Scientist: The target is an alanine racemase C-terminal domain-containing protein from Bacteroidota: MLQRPSVIATVRIGYADGYPRQLGNGIGHMWLHGQTAPVVGNVCMDMTMLDVTDLPAVQPGDGVEVFGDHISIQQVASWCHTITYEIMTGISQRVKRVYVEAE

The starting nanobody, numbered sequentially, is: QVQLVESGGGLVQAGGSLRLSCAASGSSFSTNAMGWYRQAPGKERELVAAIDDLGGTEYADSVKGRFTISRDNAKNTVYLQMNSLKPEDTAVYYCNFKALTKRYGDYYIDEYWGKGTPVTVSS

Backbone model:
């Protein structure tokens, strides 16, 4: 199968931080550089991978929005087929800032 | 700071009904959700019902078909209509309020609890 070259970014948020496991394999998306990037692979305990192939300027240290102004928490709940109450229950009181990792 | 005031608890015979109310006072929030928990003596606190700001609801299996959660956003109030009550429903019922807020560039899940309203269902 012919595939385009992929650029993968790792971000330090996983299901231990309250990011739902259901969002793996392209279901969840995060926001950076003015557009969304899909989650690829499984949501791991402490990290998640994004396909940033269509975002060629992504660099380590770039901020990533998991939810907020562009990806609403209601959208996250919808991807999980649940209500926002459930999503909020799984998240720490201070929502973790997320950045693209080196490598 | 948000304050939660619960009402509507009391003593009722099995098969009866009660309506709990929880009024939230304080700042408006852009995204919020409300829920009811209960805690019987010797048991852990358990979620009974929850409702989000878009009207989505969830219920514990033990109360489905008997309890209905609703909200009046204008009054910032959540209700729990409890029908066909059983002695097993005897507990202190607590209102819970969760809000997503943005402070200093960070997002927070602020959580508030009521003091509880006792419900006793006699056989």
């Amino acid at each position: 199968m012919l595939q385009r070259p992929s650029v993968i970014a790792t971000v330090r948020i996983g299901y231990a931080d309250g990011y739902p496991r259901q969002l793996g394999n392209g279901i969840g998306h995060m926001w950076l550089h003015g557009q969304t990037a899909p989650v690829v692979g499984n949501v791991c305990m402490d990290m998640t991978m994004l396909d940033v192939t269509d975002l060629p300027a992504v660099q380590p240290g770039d901020g990533v929005e998991v939810f907020g102004d562009h990806i609403s928490i209601q959208q996250v709940a919808s991807w999980c087929h649940t209500i926002t109450y459930e999503i909020m229950t799984g998240i720490s009181q201070r929502v973790k800032r997320v950045y693209v990792e080196a490598e | 700071q948000v304050q939660l005031v619960e009402s509507g608890g009391g003593l009722v015979q099995a098969g009866g009904s009660l309506r709990l109310s929880c009024a939230a006072s304080g700042s408006s929030f852009s995204t919020n959700a409300m829920g009811w928990y209960r805690q019987a003596p010797g048991k852990e606190r358990e979620l009974v019902a929850a409702i989000d700001d878009l009207g989505g609801t969830e219920y514990a299996d033990s109360v489905k078909g008997r309890f209905t959660i609703s909200r009046d956003n204008a009054k910032n109030t959540v209700y729990l209509q409890m029908n066909s009550l059983k002695p097993e429903d005897t507990a202190v019922y607590y209102c819970n309020f969760k809000a997503l807020t943005k402070r200093y560039g960070d997002y927070y899940i602020d959580e508030y609890w009521g003091k509880g309203t006792p419900v006793t269902v006699s056989s």

Colleague: All structures and outcomes here come from prediction rather than measurement, so real binding may differ.

Scientist: Round one gives the binder tryptophan in place of Ala33 and tyrosine in place of Leu100. What happens?

Colleague: The calculation strongly disfavors the pair and finds no reliable pose. In the starting design, our template, Ala33 in CDR1 rests against the target's Tyr85, and Leu100 in CDR3 against its Phe67 and Ile73. Either larger ring could crowd its site.

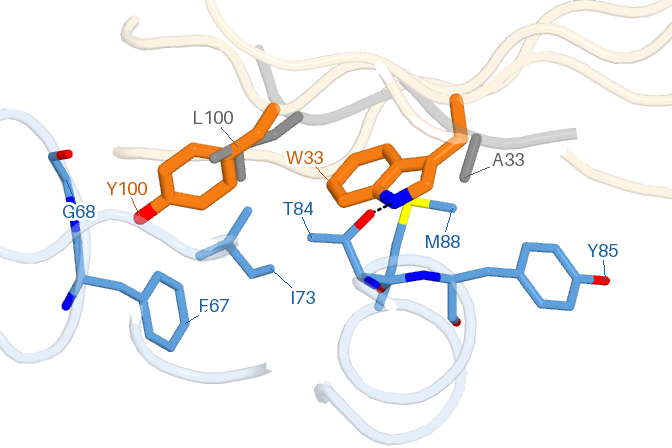
Tryptophan at 33 and tyrosine at 100 near Tyr85, Phe67 and Ile73, with old side chains gray, new ones orange and target residues blue. Dashes in these pictures mark polar contacts in a single prediction; the description keeps to bonds found in a majority of the models.

Scientist: What about valine in place of Thr57, glycine in place of Leu100 and phenylalanine in place of Tyr104?

Colleague: A large predicted loss, with no dependable pose. Thr57 and Tyr104 only graze the target, so I suspect the glycine, which removes leucine's hydrophobic contact with the target's Phe67 and Ile73.

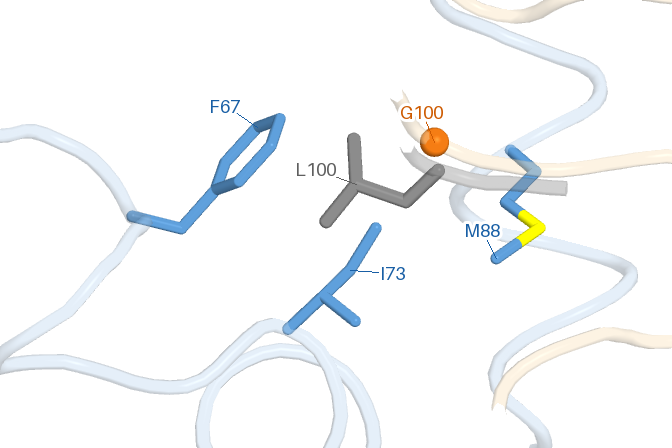
Glycine at 100, overlaid on the template's pose, near target Phe67 and Ile73.

Scientist: And asparagine in place of Asp52, arginine in place of Glu58 and threonine in place of Asn96?

Colleague: That scores far below the template, and the binder's placement is uncertain. The original residues hydrogen-bond to the target's Thr84 backbone, Thr82 and Tyr85, respectively. Arginine might seem suited to the target's nearby Glu86, but three polar contacts are disturbed together.

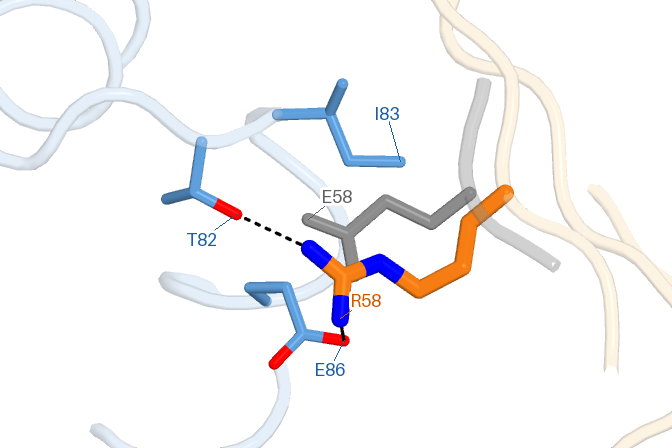
Arginine at 58 near target Thr82, Ile83 and Glu86.

Scientist: Suppose we put valine in place of Ala33, proline in place of Asp53 and glycine in place of Glu58?

Colleague: They are predicted to be strongly deleterious, leaving no credible pose. Valine adds bulk beside the target's Tyr85, while the CDR2 mutations remove side chains that hydrogen-bond to its Gln74 and Thr82. Any of these could matter.

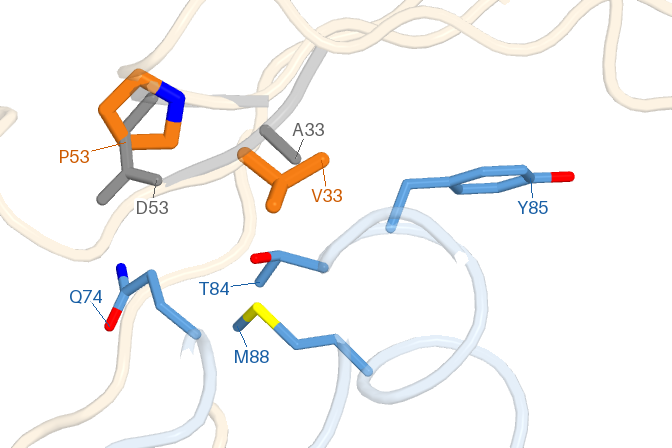
Valine at 33 and proline at 53 near target Tyr85 and Gln74.

Scientist: How about phenylalanine in place of both Thr31 and Lys98?

Colleague: The prediction is neutral, so the template stays. Phe31 finds no steady partner. Phe98 lies against the target's Tyr85, Met88 and Thr89 just as lysine does, suggesting that lysine's hydrocarbon stretch is what serves here. Elsewhere, added packing on Tyr85 and Met88 may offset lost contacts with the target's Arg94 and Val95.

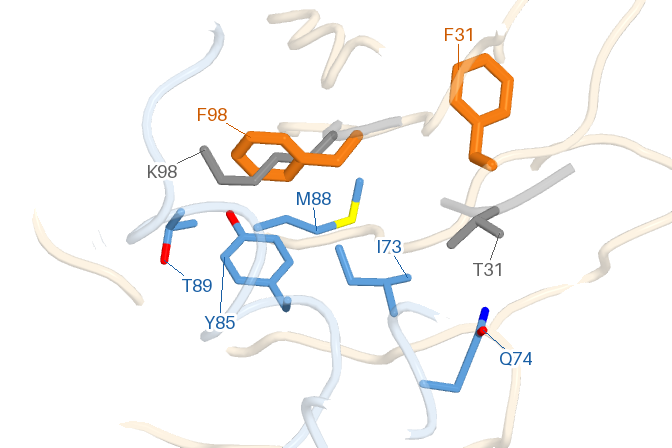
Phenylalanines at 31 and 98 with target Gln74, Tyr85, Met88 and Thr89.

Scientist: What comes of phenylalanine in place of Asn96 and glutamine in place of Tyr107?

Colleague: A predicted gain, and this becomes the template. Phe96 trades a hydrogen bond to the target's Tyr85 for packing against it. Tyr107 reaches the target's Gly68 and Asp69, whereas the slimmer glutamine lies against Phe67 and hydrogen-bonds to its backbone, keeping the backbone pairing with Val95. The binder's Gly105 also gains a bond to the target's Arg97, although CDR2 loses some contacts. Either mutation could be responsible.

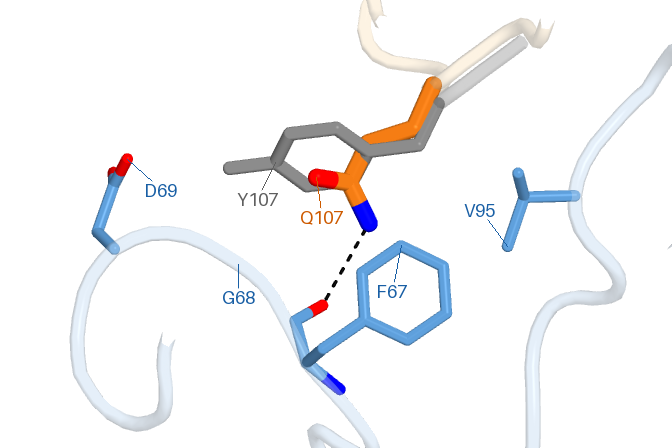
Glutamine at 107 among target Phe67, Gly68, Asp69 and Val95.

Scientist: Next, alanine in place of Gly35, isoleucine in place of Glu58 and asparagine back in place of Phe96?

Colleague: The calculation favors these, and all three carry forward. Ala35 adds a methyl group against the target's Tyr85, which Asn96 now both touches and hydrogen-bonds. Glu58 sits unfavorably close to the target's Glu86, and isoleucine removes that like charge while meeting the hydrophobic Ile83. The reversal also suggests Phe96 is dispensable.

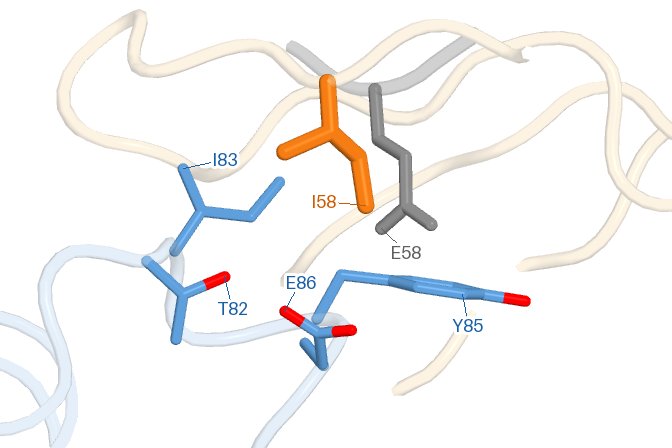
Isoleucine at 58 near target Ile83 and Glu86.

Scientist: What of leucine in place of both Ile58 and Ile109, with phenylalanine in place of Tyr108?

Colleague: This scores below the template. Leu58 still meets the target's Ile83, and Phe108 its Arg94. Leu109 keeps Met88 and Ile91 but packs against Gln93 rather than Val95, and the binder's Gln107 slips off the target's Phe67. Side-chain shape may matter even when the chemistry is similar.

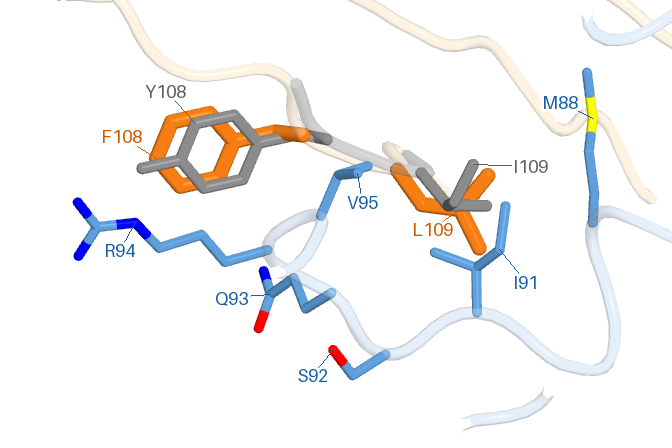
Leucine at 109 and phenylalanine at 108 near target Met88, Ile91, Arg94 and Val95.

Scientist: Then tyrosine in place of Phe29, valine in place of Thr101 and glutamine in place of Asp106?

Colleague: They are predicted to be beneficial and join the template. Positions 29 and 101 make no steady target contact before or after. Asp106 forms salt bridges with the target's Arg94 and Arg97. The longer, neutral glutamine hydrogen-bonds to both, lies along Arg94 and reaches the Val95 backbone. That fuller fit plausibly outweighs the lost charge, though it isn't tested alone.

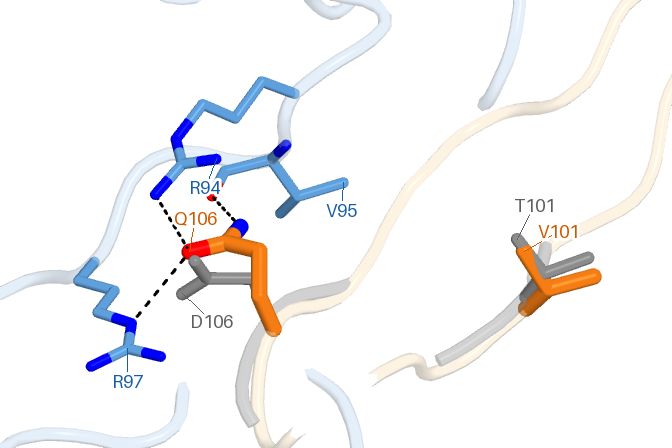
Glutamine at 106 and valine at 101, with target Arg94, Val95 and Arg97.

Scientist: How do phenylalanine in place of Lys98 and glutamate in place of Gln107 fare?

Colleague: Far below the template. Phe98 keeps lysine's contacts, as in the neutral fifth round, so glutamate is the likelier cause. Its side chain cannot donate glutamine's hydrogen bond to the target's Phe67 backbone, and it brings negative charge near Asp69. Both it and the binder's Gln106 lose their hold on the target's Val95.

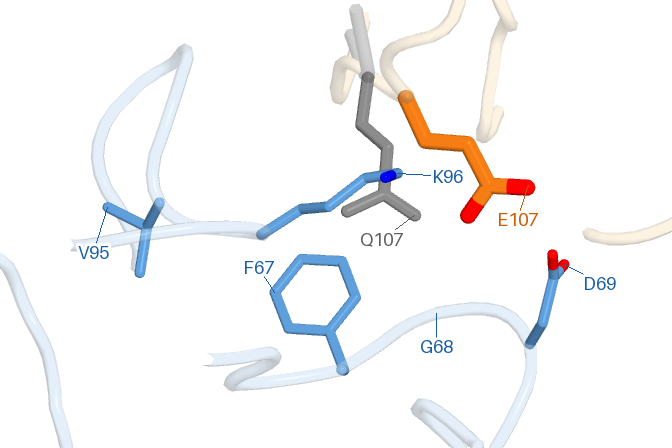
Glutamate at 107 near target Phe67, Asp69 and Val95.

Scientist: And leucine in place of Asp52, with serine in place of Tyr108?

Colleague: The predicted loss is large, and no trustworthy pose emerges. Leucine cannot reproduce aspartate's hydrogen bond to the target's Thr84 backbone, and serine offers little to replace the ring lying against its Arg94.

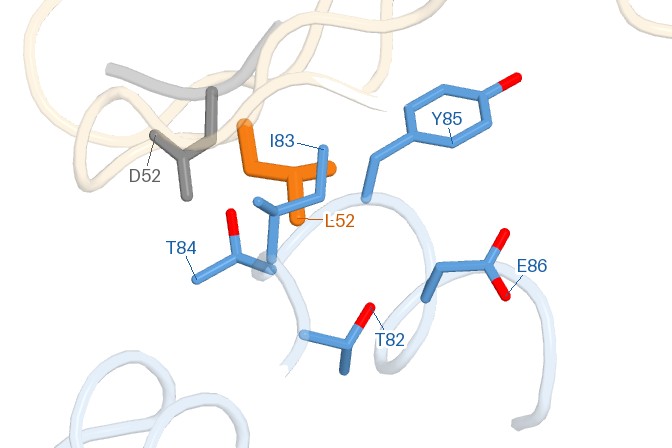
Leucine at 52, overlaid on the template's pose, near target Ile83 and Thr84.

Scientist: What about glutamate in place of Asp52 and threonine in place of Ile109?

Colleague: Both together are heavily disfavored, with the pose unresolved. Glutamate keeps the charge but may be too long for the bond to the target's Thr84. Threonine puts a hydroxyl where isoleucine meets the target's hydrophobic Met88, Ile91 and Val95.

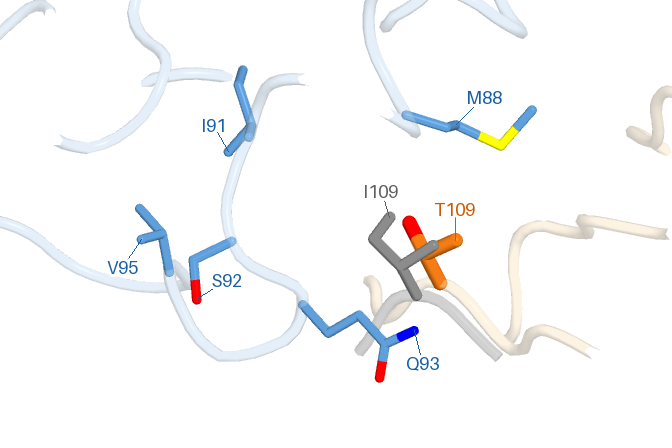
Threonine at 109 near target Met88, Ile91 and Val95.

Scientist: Suppose we take leucine in place of Gly56, lysine in place of Ile58 and threonine in place of Tyr108?

Colleague: That is predicted to be strongly deleterious. Leu56 gains packing on the target's Ile83, and Lys58 leaves Ile83 while forming a salt bridge with Glu86. However, Thr108 loses the target's Arg94, and Gln107 its bond to the Phe67 backbone. An exposed salt bridge may be poor compensation for those losses.

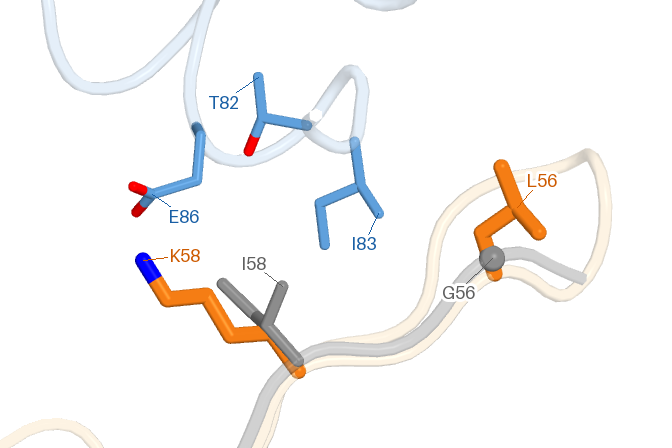
Lysine at 58 and leucine at 56 near target Ile83 and Glu86.

Scientist: How about tryptophan in place of Ala33, valine in place of Lys98 and glutamate in place of Tyr104?

Colleague: Another large predicted loss, without a convincing pose. Tyr104 has no steady contact to lose. Tryptophan may again crowd the target's Tyr85, and valine may be too short to span Tyr85, Met88 and Thr89 as lysine does.

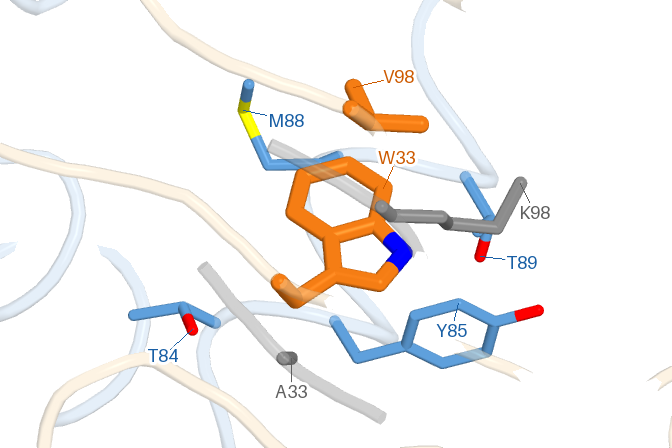
Tryptophan at 33 and valine at 98 near target Tyr85, Met88 and Thr89.

Scientist: And serine in place of each of Asn32, Leu54 and Glu111?

Colleague: The calculation disfavors them. Asn32 and Glu111 only brush the target, so the clearest change is in CDR2, where Leu54 rests against the target's Gln74 and serine makes no steady contact. That packing probably contributes.

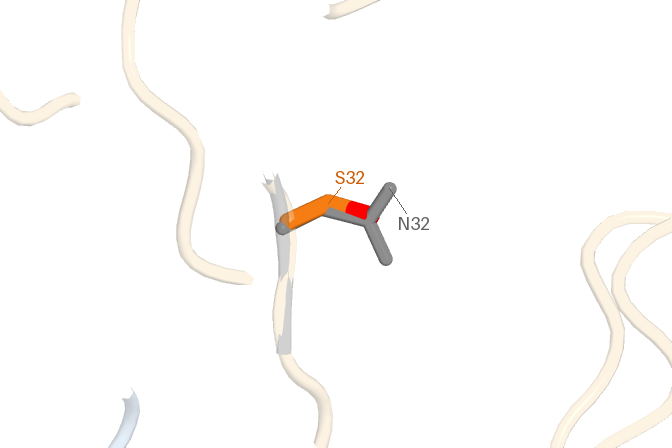
Serine at 32, with no target residue close enough to be drawn.

Scientist: What follows from isoleucine in place of Ala99, arginine in place of Gly105 and phenylalanine in place of Tyr108?

Colleague: A predicted loss, which the contacts don't really explain. Position 99 gives up only a faint touch on the target's Met88, Arg105 keeps the backbone bond to its Arg97, and Phe108 stays against its Arg94.

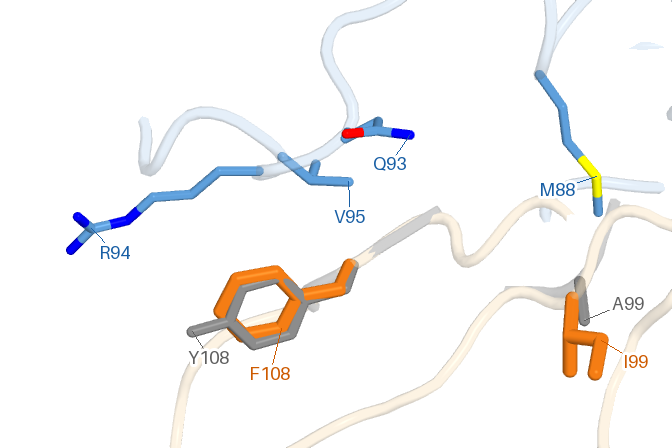
Phenylalanine at 108 and isoleucine at 99, with target Arg94 and Met88.

Scientist: What about alanine in place of Ile58 and tyrosine in place of Gln107?

Colleague: The pair scores far below the template. Alanine hardly reaches the target's Ile83 and loses Glu86. Tyrosine regains its hydrogen bonds to the target's Asp69 but gives up Phe67. This fits glutamine being the better match, though the shrunken side chain at 58 could share the blame.

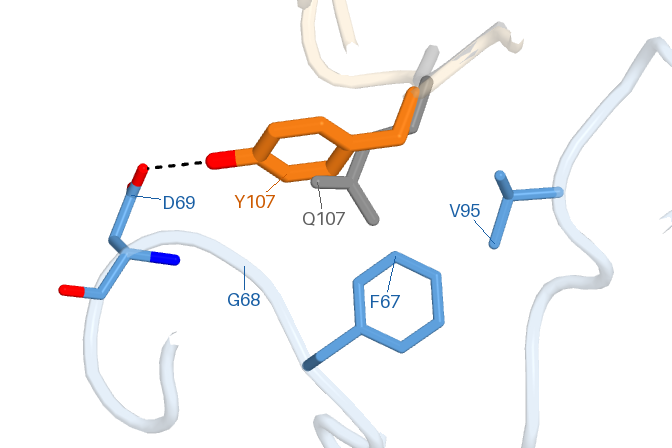
Tyrosine at 107 among target Phe67, Gly68, Asp69 and Val95.

Scientist: And glutamate in place of Ile58, aspartate in place of Gln106 and tyrosine in place of Gln107?

Colleague: Restoring these starting residues is strongly disfavored. The salt bridges to the target's Arg94 and Arg97 return, but so does the like charge beside Glu86. Position 107 leaves the target's Phe67, Gly105 loses Arg97, and Ile109 loses Val95. This supports the three template residues as a group.

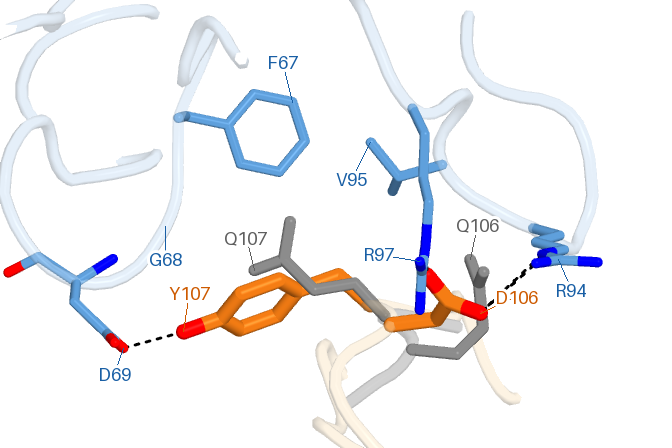
Tyrosine at 107 and aspartate at 106 near target Asp69, Arg94 and Arg97.

Scientist: How about serine in place of Asp52, phenylalanine in place of Gly56 and tyrosine in place of Gln106?

Colleague: The predicted loss is large, with no settled pose. Serine may fall short of the target's Thr84 backbone, phenylalanine may crowd its Ile83, and tyrosine is unlikely to reproduce glutamine's bonds to Arg94, Val95 and Arg97.

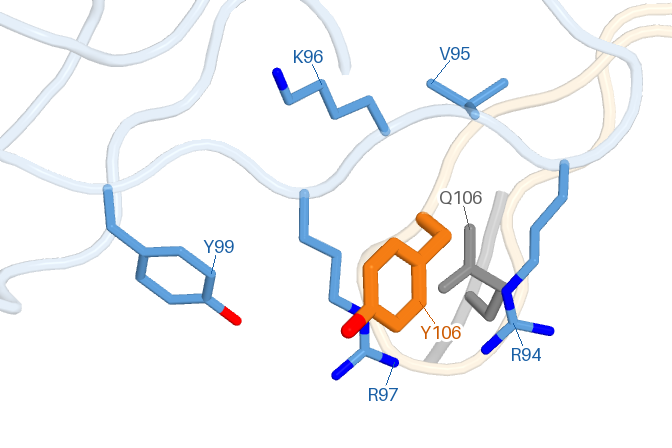
Tyrosine at 106, overlaid on the template's pose, near target Arg94, Val95 and Arg97.

Scientist: Which design comes out best overall?

Colleague: The template from round nine, carrying Tyr29, Ala35, Ile58, Val101, Gln106 and Gln107. It scores far above the start, with a confidently predicted interface: QVQLVESGGGLVQAGGSLRLSCAASGSSYSTNAMAWYRQAPGKERELVAAIDDLGGTIYADSVKGRFTISRDNAKNTVYLQMNSLKPEDTAVYYCNFKALVKRYGQQYIDEYWGKGTPVTVSS

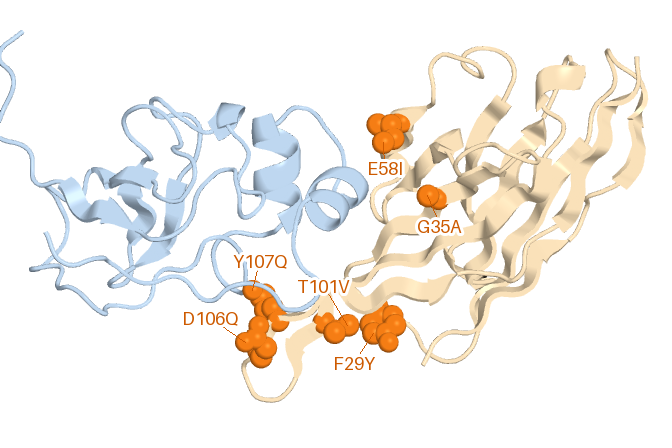
The final complex, with the target pale blue, the binder pale orange and side chains that differ from the start as orange spheres.

Scientist: So what does this target want from a binder?

Colleague: The predictions favor enclosing the target's helical Tyr85 with small residues at binder positions 33, 35 and 50, hydrogen bonds from Tyr37 and Asn96, and a long side chain at 98. In CDR2, they favor Asp52 bonding to the target's Thr84 backbone, Leu54 against Gln74 and uncharged Ile58 against Ile83.

In CDR3, they favor Leu100 and Ile109 on the target's hydrophobic patches, Lys102 paired with its Asp69, and tyrosine at 108 against its Arg94. Glutamines at 106 and 107 suit the target's loop backbone at Val95 and Phe67, with Gln106 also engaging both arginines.

They argue against bulk at 33, replacing Asp52, shrinking 100 or 108, and placing acids at 58 or 107 near the target's own acids. Since every round combines mutations, these preferences for single positions remain inferences.